A site that mixes exposed hydrophobic side chains with acidic ones poses an awkward chemical problem: a binder has to cover the greasy parts without stripping water from charges it cannot pair. The target here is a DUF2958 domain-containing protein from Nitrososphaerota, and the binder is an antibody Fv.

Target sequence: MENIPKLYETEQTKAQDKIIYQKYEISAIGFYWLIAELDRKTNTAFGYANLHDDFNAEWGYISIEELLDNGAQLVQDWKPCKFNEAMNMIKENKA

Starting Fv: VH: QVQLVESGPALVKPTQTLTLTCSFSGFSLSTSGMFVSWIRQPPGKALEWLALISSGDRKNYSSSLKTRLTISKDTSKSQVVLTMTNMDPVDTATYYCARWDPYTLRLGLAFGLWGRGTLVTVSS VL: QPVLTQPPSASGTPGQRVTISCSGSSSNKVLKAVSWYQQVPGTAPKLLIYGKNTRPSGVPDRFSGSKSATSASLAISGLQSEDEADYYCAALEVSDNLDIVFGGGTKLTVL

Predicted complex (target, then binder):
Amino acid sequence: MENIPKLYETEQTKAQDKIIYQKYEISAIGFYWLIAELDRKTNTAFGYANLHDDFNAEWGYISIEELLDNGAQLVQDWKPCKFNEAMNMIKENKA
Amino acid sequence: QVQLVESGPALVKPTQTLTLTCSFSGFSLSTSGMFVSWIRQPPGKALEWLALISSGDRKNYSSSLKTRLTISKDTSKSQVVLTMTNMDPVDTATYYCARWDPYTLRLGLAFGLWGRGTLVTVSS
Amino acid sequence: QPVLTQPPSASGTPGQRVTISCSGSSSNKVLKAVSWYQQVPGTAPKLLIYGKNTRPSGVPDRFSGSKSATSASLAISGLQSEDEADYYCAALEVSDNLDIVFGGGTKLTVL
């Protein structure tokens, strides 16, 4: 089980340097969520949501239950990395 | 204030191409995660989804009809256009445009805003 | 096109609770992004329920939804004559493509 920071534990870390521990996606429509913090009791995360629109992508609080109910899937082979590194990988994988 | 209005021909002959326009006001298709979609309903029958297009120009088509459908947008005119080829009498239906938006921080994918629909009759 | 299965009709008397089911066809596919719509004949559909059990503004709290892995249900408590309408569920079918599928619809009669 990942040792993911609890909510607010990375507040002092710049967004570009936050570690992304999980990625969820609905790949067919280009939606993805990058998870930096997780409260396991409430299943509430803090992360970056991109709903197929880079200009309007934003950081915020995310319900994991709502992601799963709407068809998002946890990426199985995700390796934790900095947000900037995750974004570079996502840009390079776009066809 | 916020609305969608469908327009297009009321009558189309078999084999002709149908072009429908969805004109919208009170919102912009530049908003994150927003989609405009076309749905049809033959008289007395169920709703059938046709296509959707996102603010980022991502397009998805019904798997059963995708060879006949083309969806596009004209952001400057606040319009989305659907083209459907090789029309047949079974395509007679009310055609709706609707907005499909995920709520950014609370994911809820649904058609929250519908046009009034436009009846298209396919008959010789 | 694949449709979600709904009973073709349902009925109840004023004040009763009525439920309308929605399930995937013969597959074991999990329903995703379930939403419910009311359509009064001659009008456009209106969203009733999304996100499992969320009502948009203006929808009375006597409408509620529930969902299991492969099925969903719309419940109407305190049934009223104005509830007489057609009801549709919708869900995502995600594979290489995205399809949005509707149920066949349920005609609700208030007796």

All structures, and all calls on whether binding rises, falls or holds, are computed rather than measured. Binder residues are marked HC (heavy chain) or LC (light chain) and numbered sequentially along each chain, not by an antibody scheme. Each step modifies the reference, meaning the best design so far, and is compared with it.

Step 1 combines HC Ser30→Thr in CDR-H1, HC Ser54→Lys in CDR-H2 and LC Leu98→Arg in CDR-L3. The starting Fv has no reliable placement on the target, so the old residues have no assignable contacts. Predicted affinity decreases relative to the reference. The variant cannot be placed reliably either, which leaves the loss unexplained.

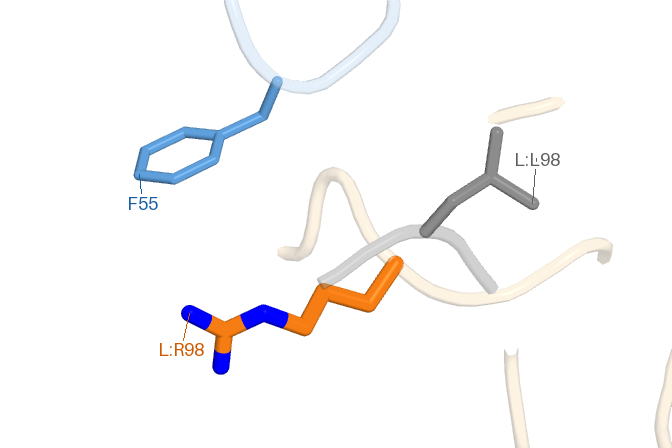
LC Leu98→Arg near target Phe55, with the old binder laid onto the new pose, the old side chain gray, the new one orange and the target blue. Throughout, dashed lines are the polar contacts of just the one model drawn; the description keeps to bonds found in a majority of the models.

Step 2 makes LC Lys32→Val and LC Ala33→Arg, moving a positive charge one place along CDR-L1, whose partners are still unknown. Modelled binding deteriorates. No trustworthy pose emerges, and the two replacements cannot be judged separately.

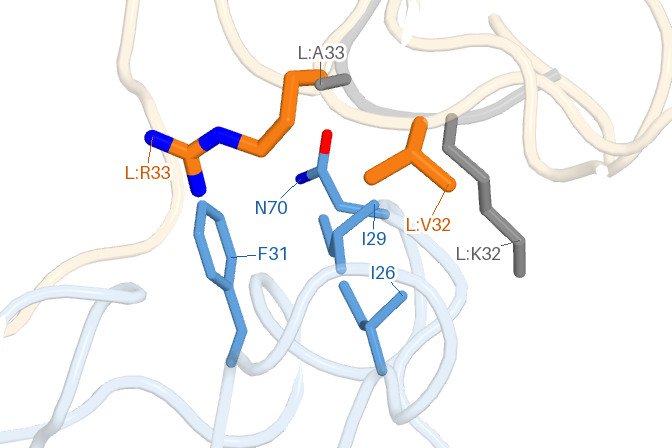
LC Lys32→Val and LC Ala33→Arg with target Ile26, Ile29, Phe31 and Asn70, the old binder overlaid on the new pose.

Step 3 adds bulk to CDR-H3 through HC Gly108→Ala and HC Leu109→Tyr, again with no earlier contacts to go on. This binder is predicted to underperform the reference. Its placement remains too uncertain to show why.

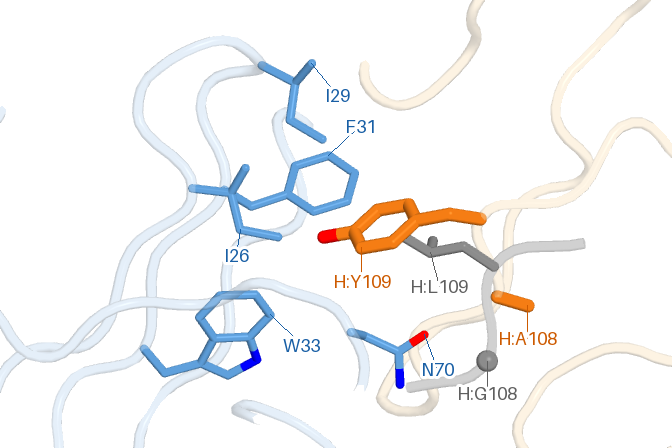
HC Gly108→Ala and HC Leu109→Tyr with target Ile26, Ile29, Phe31, Trp33 and Asn70.

Step 4 brings HC Ser30→Gly and HC Ser32→Ala in CDR-H1 together with HC Asn60→Glu in CDR-H2, all without defined partners. Computed affinity is lower, and the pose stays unresolved. An extra carboxylate might be unwelcome near an acidic target, but that is only a guess.

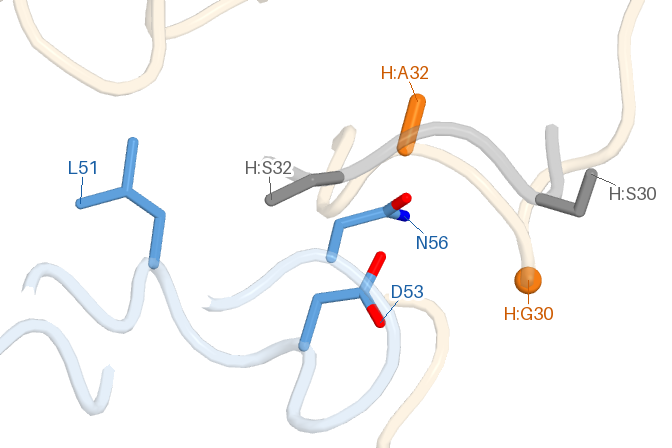
HC Ser30→Gly and HC Ser32→Ala with target Leu51, Asp53 and Asn56.

Step 5, still on the starting Fv, is HC Arg106→His in CDR-H3, where the arginine's contacts are unknown. Predicted affinity roughly matches the reference, which stays in place. The histidine only grazes target Glu66, apparently too little to matter.

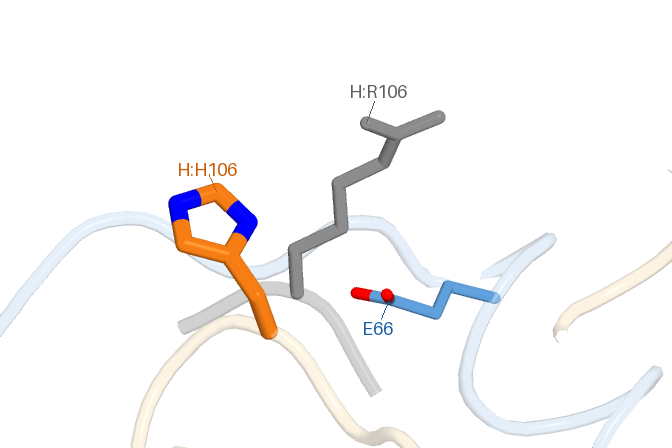
HC Arg106→His beside target Glu66.

Step 6 tries the neighboring position, also without known contacts, with HC Leu105→Lys. Modelled binding is essentially unchanged, and the leucine stays. The lysine finds no consistent target partner, so its charge seems to go unused.

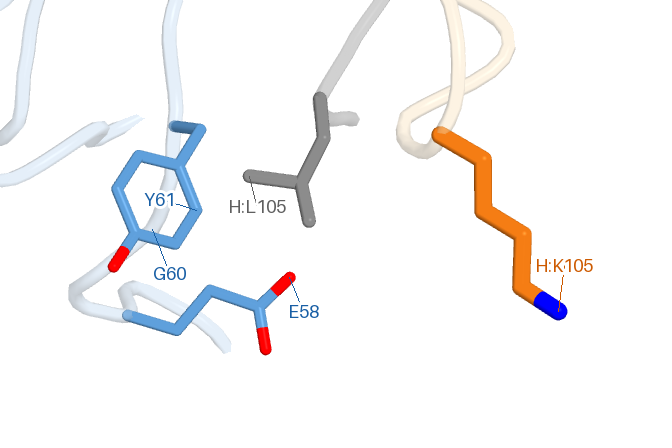
HC Leu105→Lys with target Glu58, Gly60 and Tyr61.

Step 7 is HC Tyr103→Gly, removing from CDR-H3 an aromatic ring with no established partner. This binder is predicted to outbind the reference by a wide margin and becomes the new reference. The glycine merely brushes target Leu51, so its own contacts cannot explain the gain. The ring may have obstructed the approach, or glycine may allow a backbone turn that seats the rest of the loop.

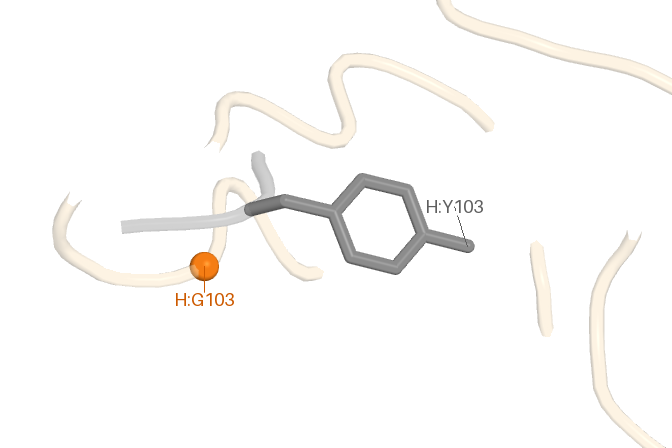
HC Tyr103→Gly, with no target residue close enough to draw.

Step 8 pairs HC Gly56→Ala with HC Arg58→Lys in CDR-H2. The glycine lightly touches target His52, while the arginine hydrogen-bonds to the backbone of target Ser27 and Ala28 and lies against target Ile29 and His52. Computed affinity is lower.

The alanine now rests on target His52, and the lysine on target Ala28, Ile29 and His52, without the hydrogen bonds. CDR-H3 gains packing on target Ala49 and Phe31, but loses some on target Leu51 and Asn70, along with the bond from HC Thr104 to target Glu58. The cost may lie in this wider rearrangement.

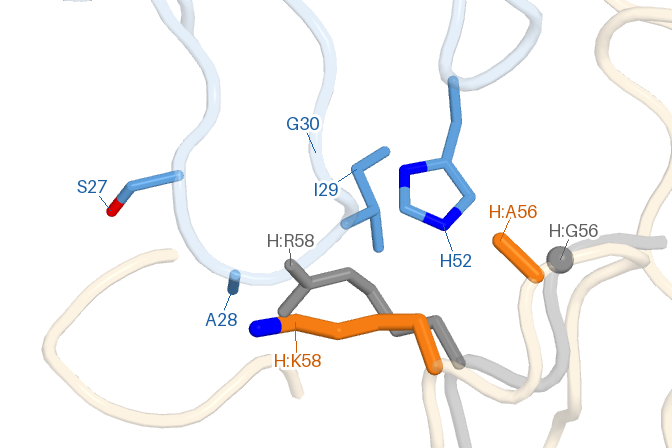
HC Gly56→Ala and HC Arg58→Lys with target Ser27 through Gly30 and His52.

Step 9 is HC Ser54→Thr, at a serine that hydrogen-bonds to target His52. Predicted affinity decreases. Threonine keeps a hydroxyl yet hardly reaches that histidine. Despite new CDR-H3 contacts with target Glu66 and Asn70, HC Gly33 loses its backbone bond to target Asp53, HC Phe35 leaves target Phe31, and HC Trp100 leaves target Ile29. There is probably little room here for a larger side chain.

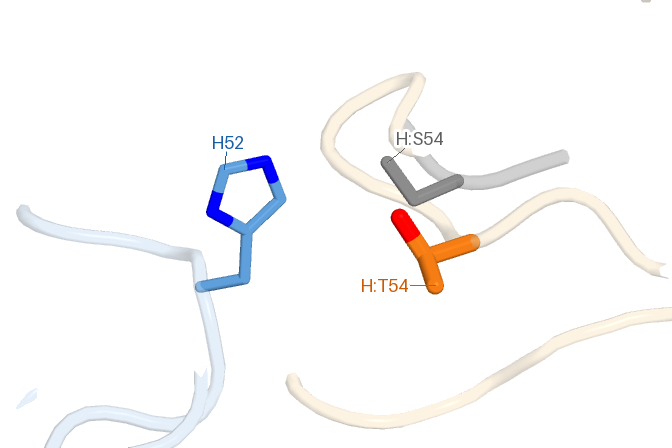
HC Ser54→Thr beside target His52.

Step 10 trims a methyl group from each chain with HC Thr31→Ser and LC Ala33→Gly. The threonine's backbone hydrogen-bonds to target Asn56. The alanine makes a backbone-to-backbone bond with target Asp69 and leans on target Asn70. Modelled binding improves, and both replacements enter the reference.

Both hydrogen bonds survive, while the packing on target Asn70 disappears. These positions appear to work through their main chains, although this step cannot say which replacement helps.

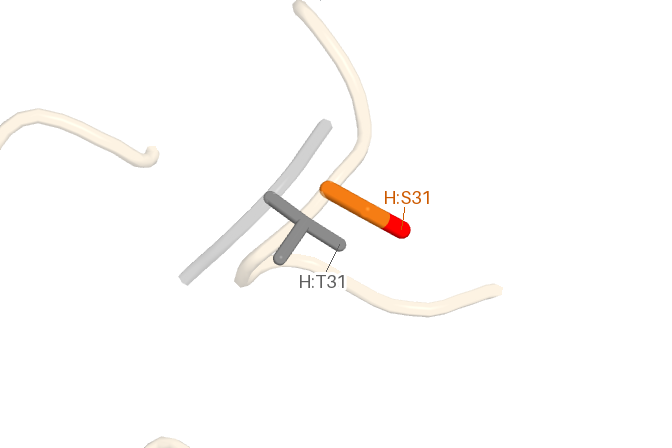
HC Thr31→Ser, with no target residue within drawing distance.

Step 11 takes HC Arg58→Lys alone. Here the arginine bonds to the backbone of target Ala28 and lies along target Ile29 and His52. The binder is predicted to match the reference, so the replacement is not adopted. Lysine retains the packing without the hydrogen bond, suggesting that the long aliphatic stem does much of the work. This also points toward HC Ala56, or the combination, as the trouble in step 8.

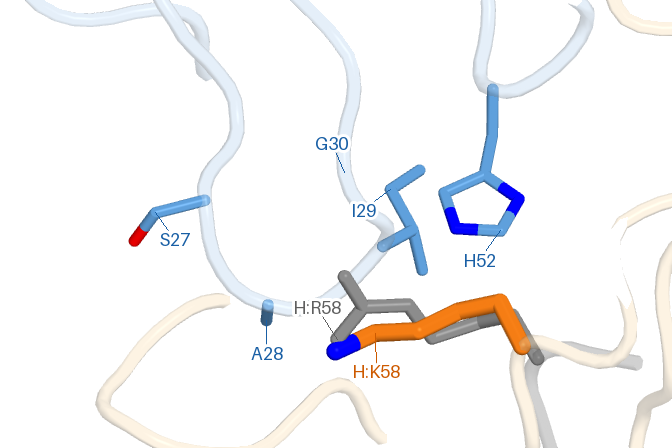
HC Arg58→Lys with target Ser27 through Gly30 and His52.

Step 12 is HC Phe35→Ile in CDR-H1, where the ring sits against target Phe31. Computed affinity is lower. Isoleucine still reaches that residue, but HC Trp100 loses target Ile29, HC Leu107 loses target Leu51, and the salt bridge from LC Lys52 to target Asp69 breaks. The flat ring likely supports the surrounding interface in a way that a shorter, branched side chain cannot.

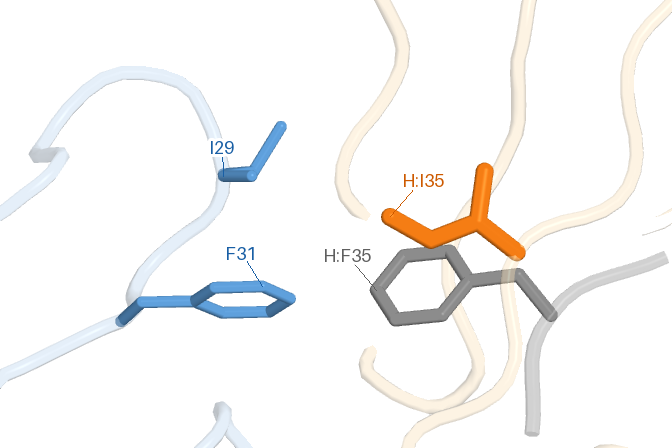
HC Phe35→Ile with target Ile29 and Phe31.

Step 13 combines HC Gly56→Asn, HC Arg58→Lys and HC Arg106→His. The glycine skims target His52, HC Arg58 contacts target Ala28, Ile29 and His52, and HC Arg106 forms a salt bridge with target Glu66. Predicted affinity increases, and all three replacements join the reference.

The asparagine hydrogen-bonds to the backbone of target His52. The lysine keeps the packing and, this time, the bond to the target Ala28 backbone, while the histidine gives up the salt bridge for a glancing contact. The new asparagine bond is a plausible source of the gain, since the other two replacements were neutral alone. Those comparisons used other backgrounds, however, so the credit stays with the trio.

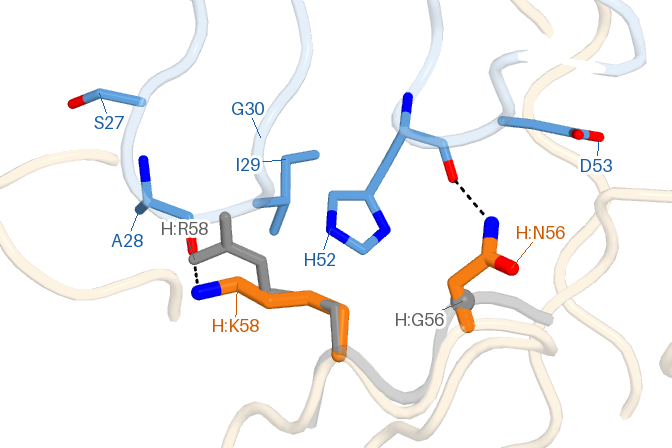
HC Gly56→Asn and HC Arg58→Lys with target Ser27 through Gly30, His52 and Asp53.

Step 14 makes HC Leu107→Arg and LC Asp96→Gly. The CDR-H3 leucine nestles among target Trp33, Leu51, Glu66 and Asn70, and its backbone bonds to that glutamate. The CDR-L3 aspartate scarcely meets target Ala28. Modelled binding deteriorates sharply.

The arginine holds no stable contact, and the glycine remains as marginal as the aspartate. HC Asn56, HC Lys58 and HC Thr104 lose their hydrogen bonds, though HC Phe35 and HC Ser54 pick up contacts. Putting a charge where leucine covered a hydrophobic patch is the likelier cause, but the two replacements are not separated.

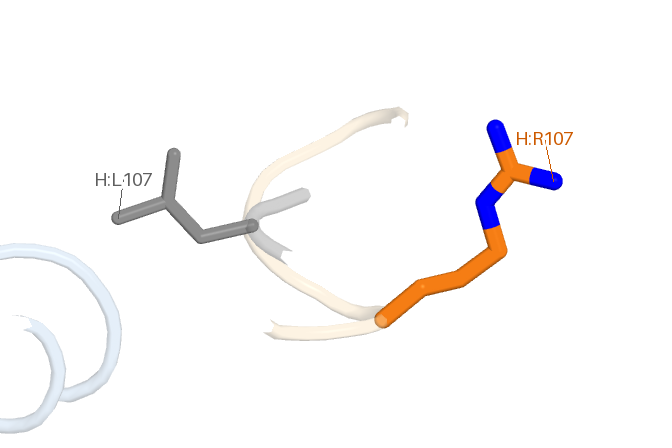
HC Leu107→Arg, the old binder overlaid on the new pose, with no target residue near enough to draw.

Step 15 is LC Gly33→Ala, restoring the original residue where the backbone bonds to that of target Asp69. This binder is expected to underperform the reference. The bond persists, packing on target Asn70 returns, and HC His106 gains a hydrogen bond to target Glu66, so the contacts do not explain the loss. The comparison does isolate a preference for glycine, perhaps because it lets the two backbones meet with less strain.

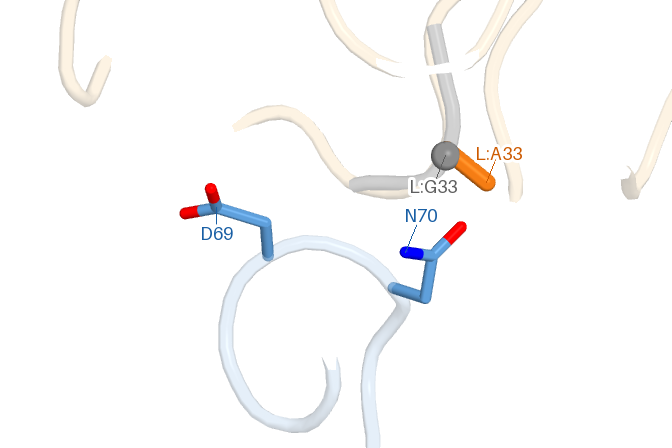
LC Gly33→Ala with target Asp69 and Asn70.

Step 16 combines HC Phe35→Val, LC Leu31→Gln and LC Lys52→Gly. The phenylalanine rests on target Phe31, the leucine just touches target Asp69, and the CDR-L2 lysine forms salt bridges with target Glu65 and Asp69. Computed affinity is far lower. The Fv can no longer be placed with confidence. Losing both the ring and the charge pairing could account for that, though the individual shares are unknown.

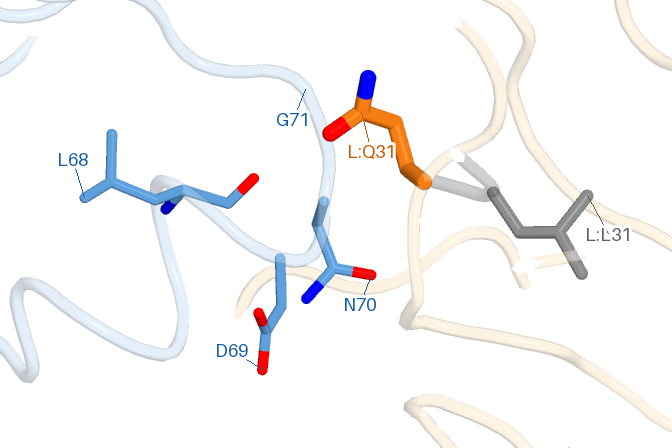
LC Leu31→Gln with target Leu68, Asp69, Asn70 and Gly71.

Step 17 is HC Ser54→Gln, at a serine that in this reference only brushes target His52. Predicted affinity decreases steeply. Yet glutamine hydrogen-bonds to target His52 and the backbone of target Ile29, and HC Asn56 gains contacts with the same histidine, so the visible interactions offer no explanation. Read alongside the threonine result, this suggests a tight position where extra bulk costs more than hydrogen bonds repay.

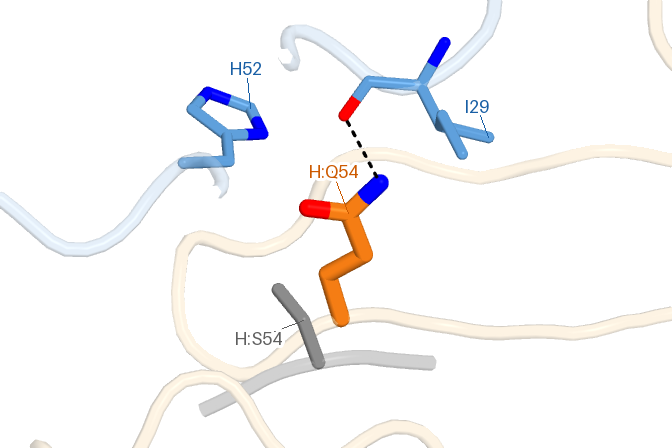
HC Ser54→Gln with target Ile29 and His52.

The best design overall is the one from step 13, carrying HC Thr31→Ser, HC Gly56→Asn, HC Arg58→Lys, HC Tyr103→Gly, HC Arg106→His and LC Ala33→Gly. It is predicted to bind far better than the start, with moderate confidence in the modelled interface.

Final Fv: VH: QVQLVESGPALVKPTQTLTLTCSFSGFSLSSSGMFVSWIRQPPGKALEWLALISSNDKKNYSSSLKTRLTISKDTSKSQVVLTMTNMDPVDTATYYCARWDPGTLHLGLAFGLWGRGTLVTVSS VL: QPVLTQPPSASGTPGQRVTISCSGSSSNKVLKGVSWYQQVPGTAPKLLIYGKNTRPSGVPDRFSGSKSATSASLAISGLQSEDEADYYCAALEVSDNLDIVFGGGTKLTVL

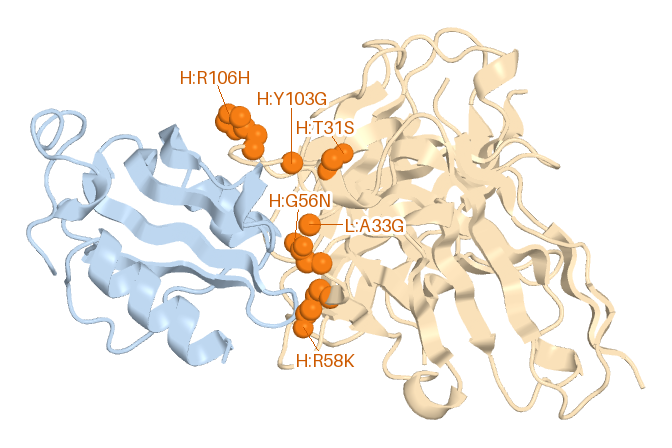
The whole final complex, with the target pale blue, the binder pale orange and side chains that differ from the start as orange spheres.

For this target, the predictions favor a hydrophobic center built largely from CDR-H3. HC Leu107 covers target Trp33 and Leu51, HC Pro102 meets target Phe31 and Leu51, and HC Phe35, preferably aromatic, also rests on target Phe31. HC Trp100 and LC Leu98 cover target Ile29, while LC Val94, HC Leu105 and HC Leu109 extend the packing.

Around that center, they favor polar groups that reach the target's backbone: HC Asn56 to target His52, HC Lys58 and HC Asn60 to target Ala28, and LC Lys32 to target Leu68. Arginine serves about as well as lysine at HC 58. Among the acidic residues, target Glu58 takes a hydrogen bond from HC Thr104, and target Glu65 and Asp69 on the helix pair with LC Lys52. A salt bridge to target Glu66 appears dispensable.

The predictions also favor small residues in specific places, namely glycine at HC 103 and LC 33 and serine at HC 54. They argue against enlarging those positions or shrinking HC Phe35 and, on evidence from combined replacements only, against putting a charge at HC 107 or removing LC Lys52. Where a small residue already fits, a larger one can add contacts and still lower predicted affinity.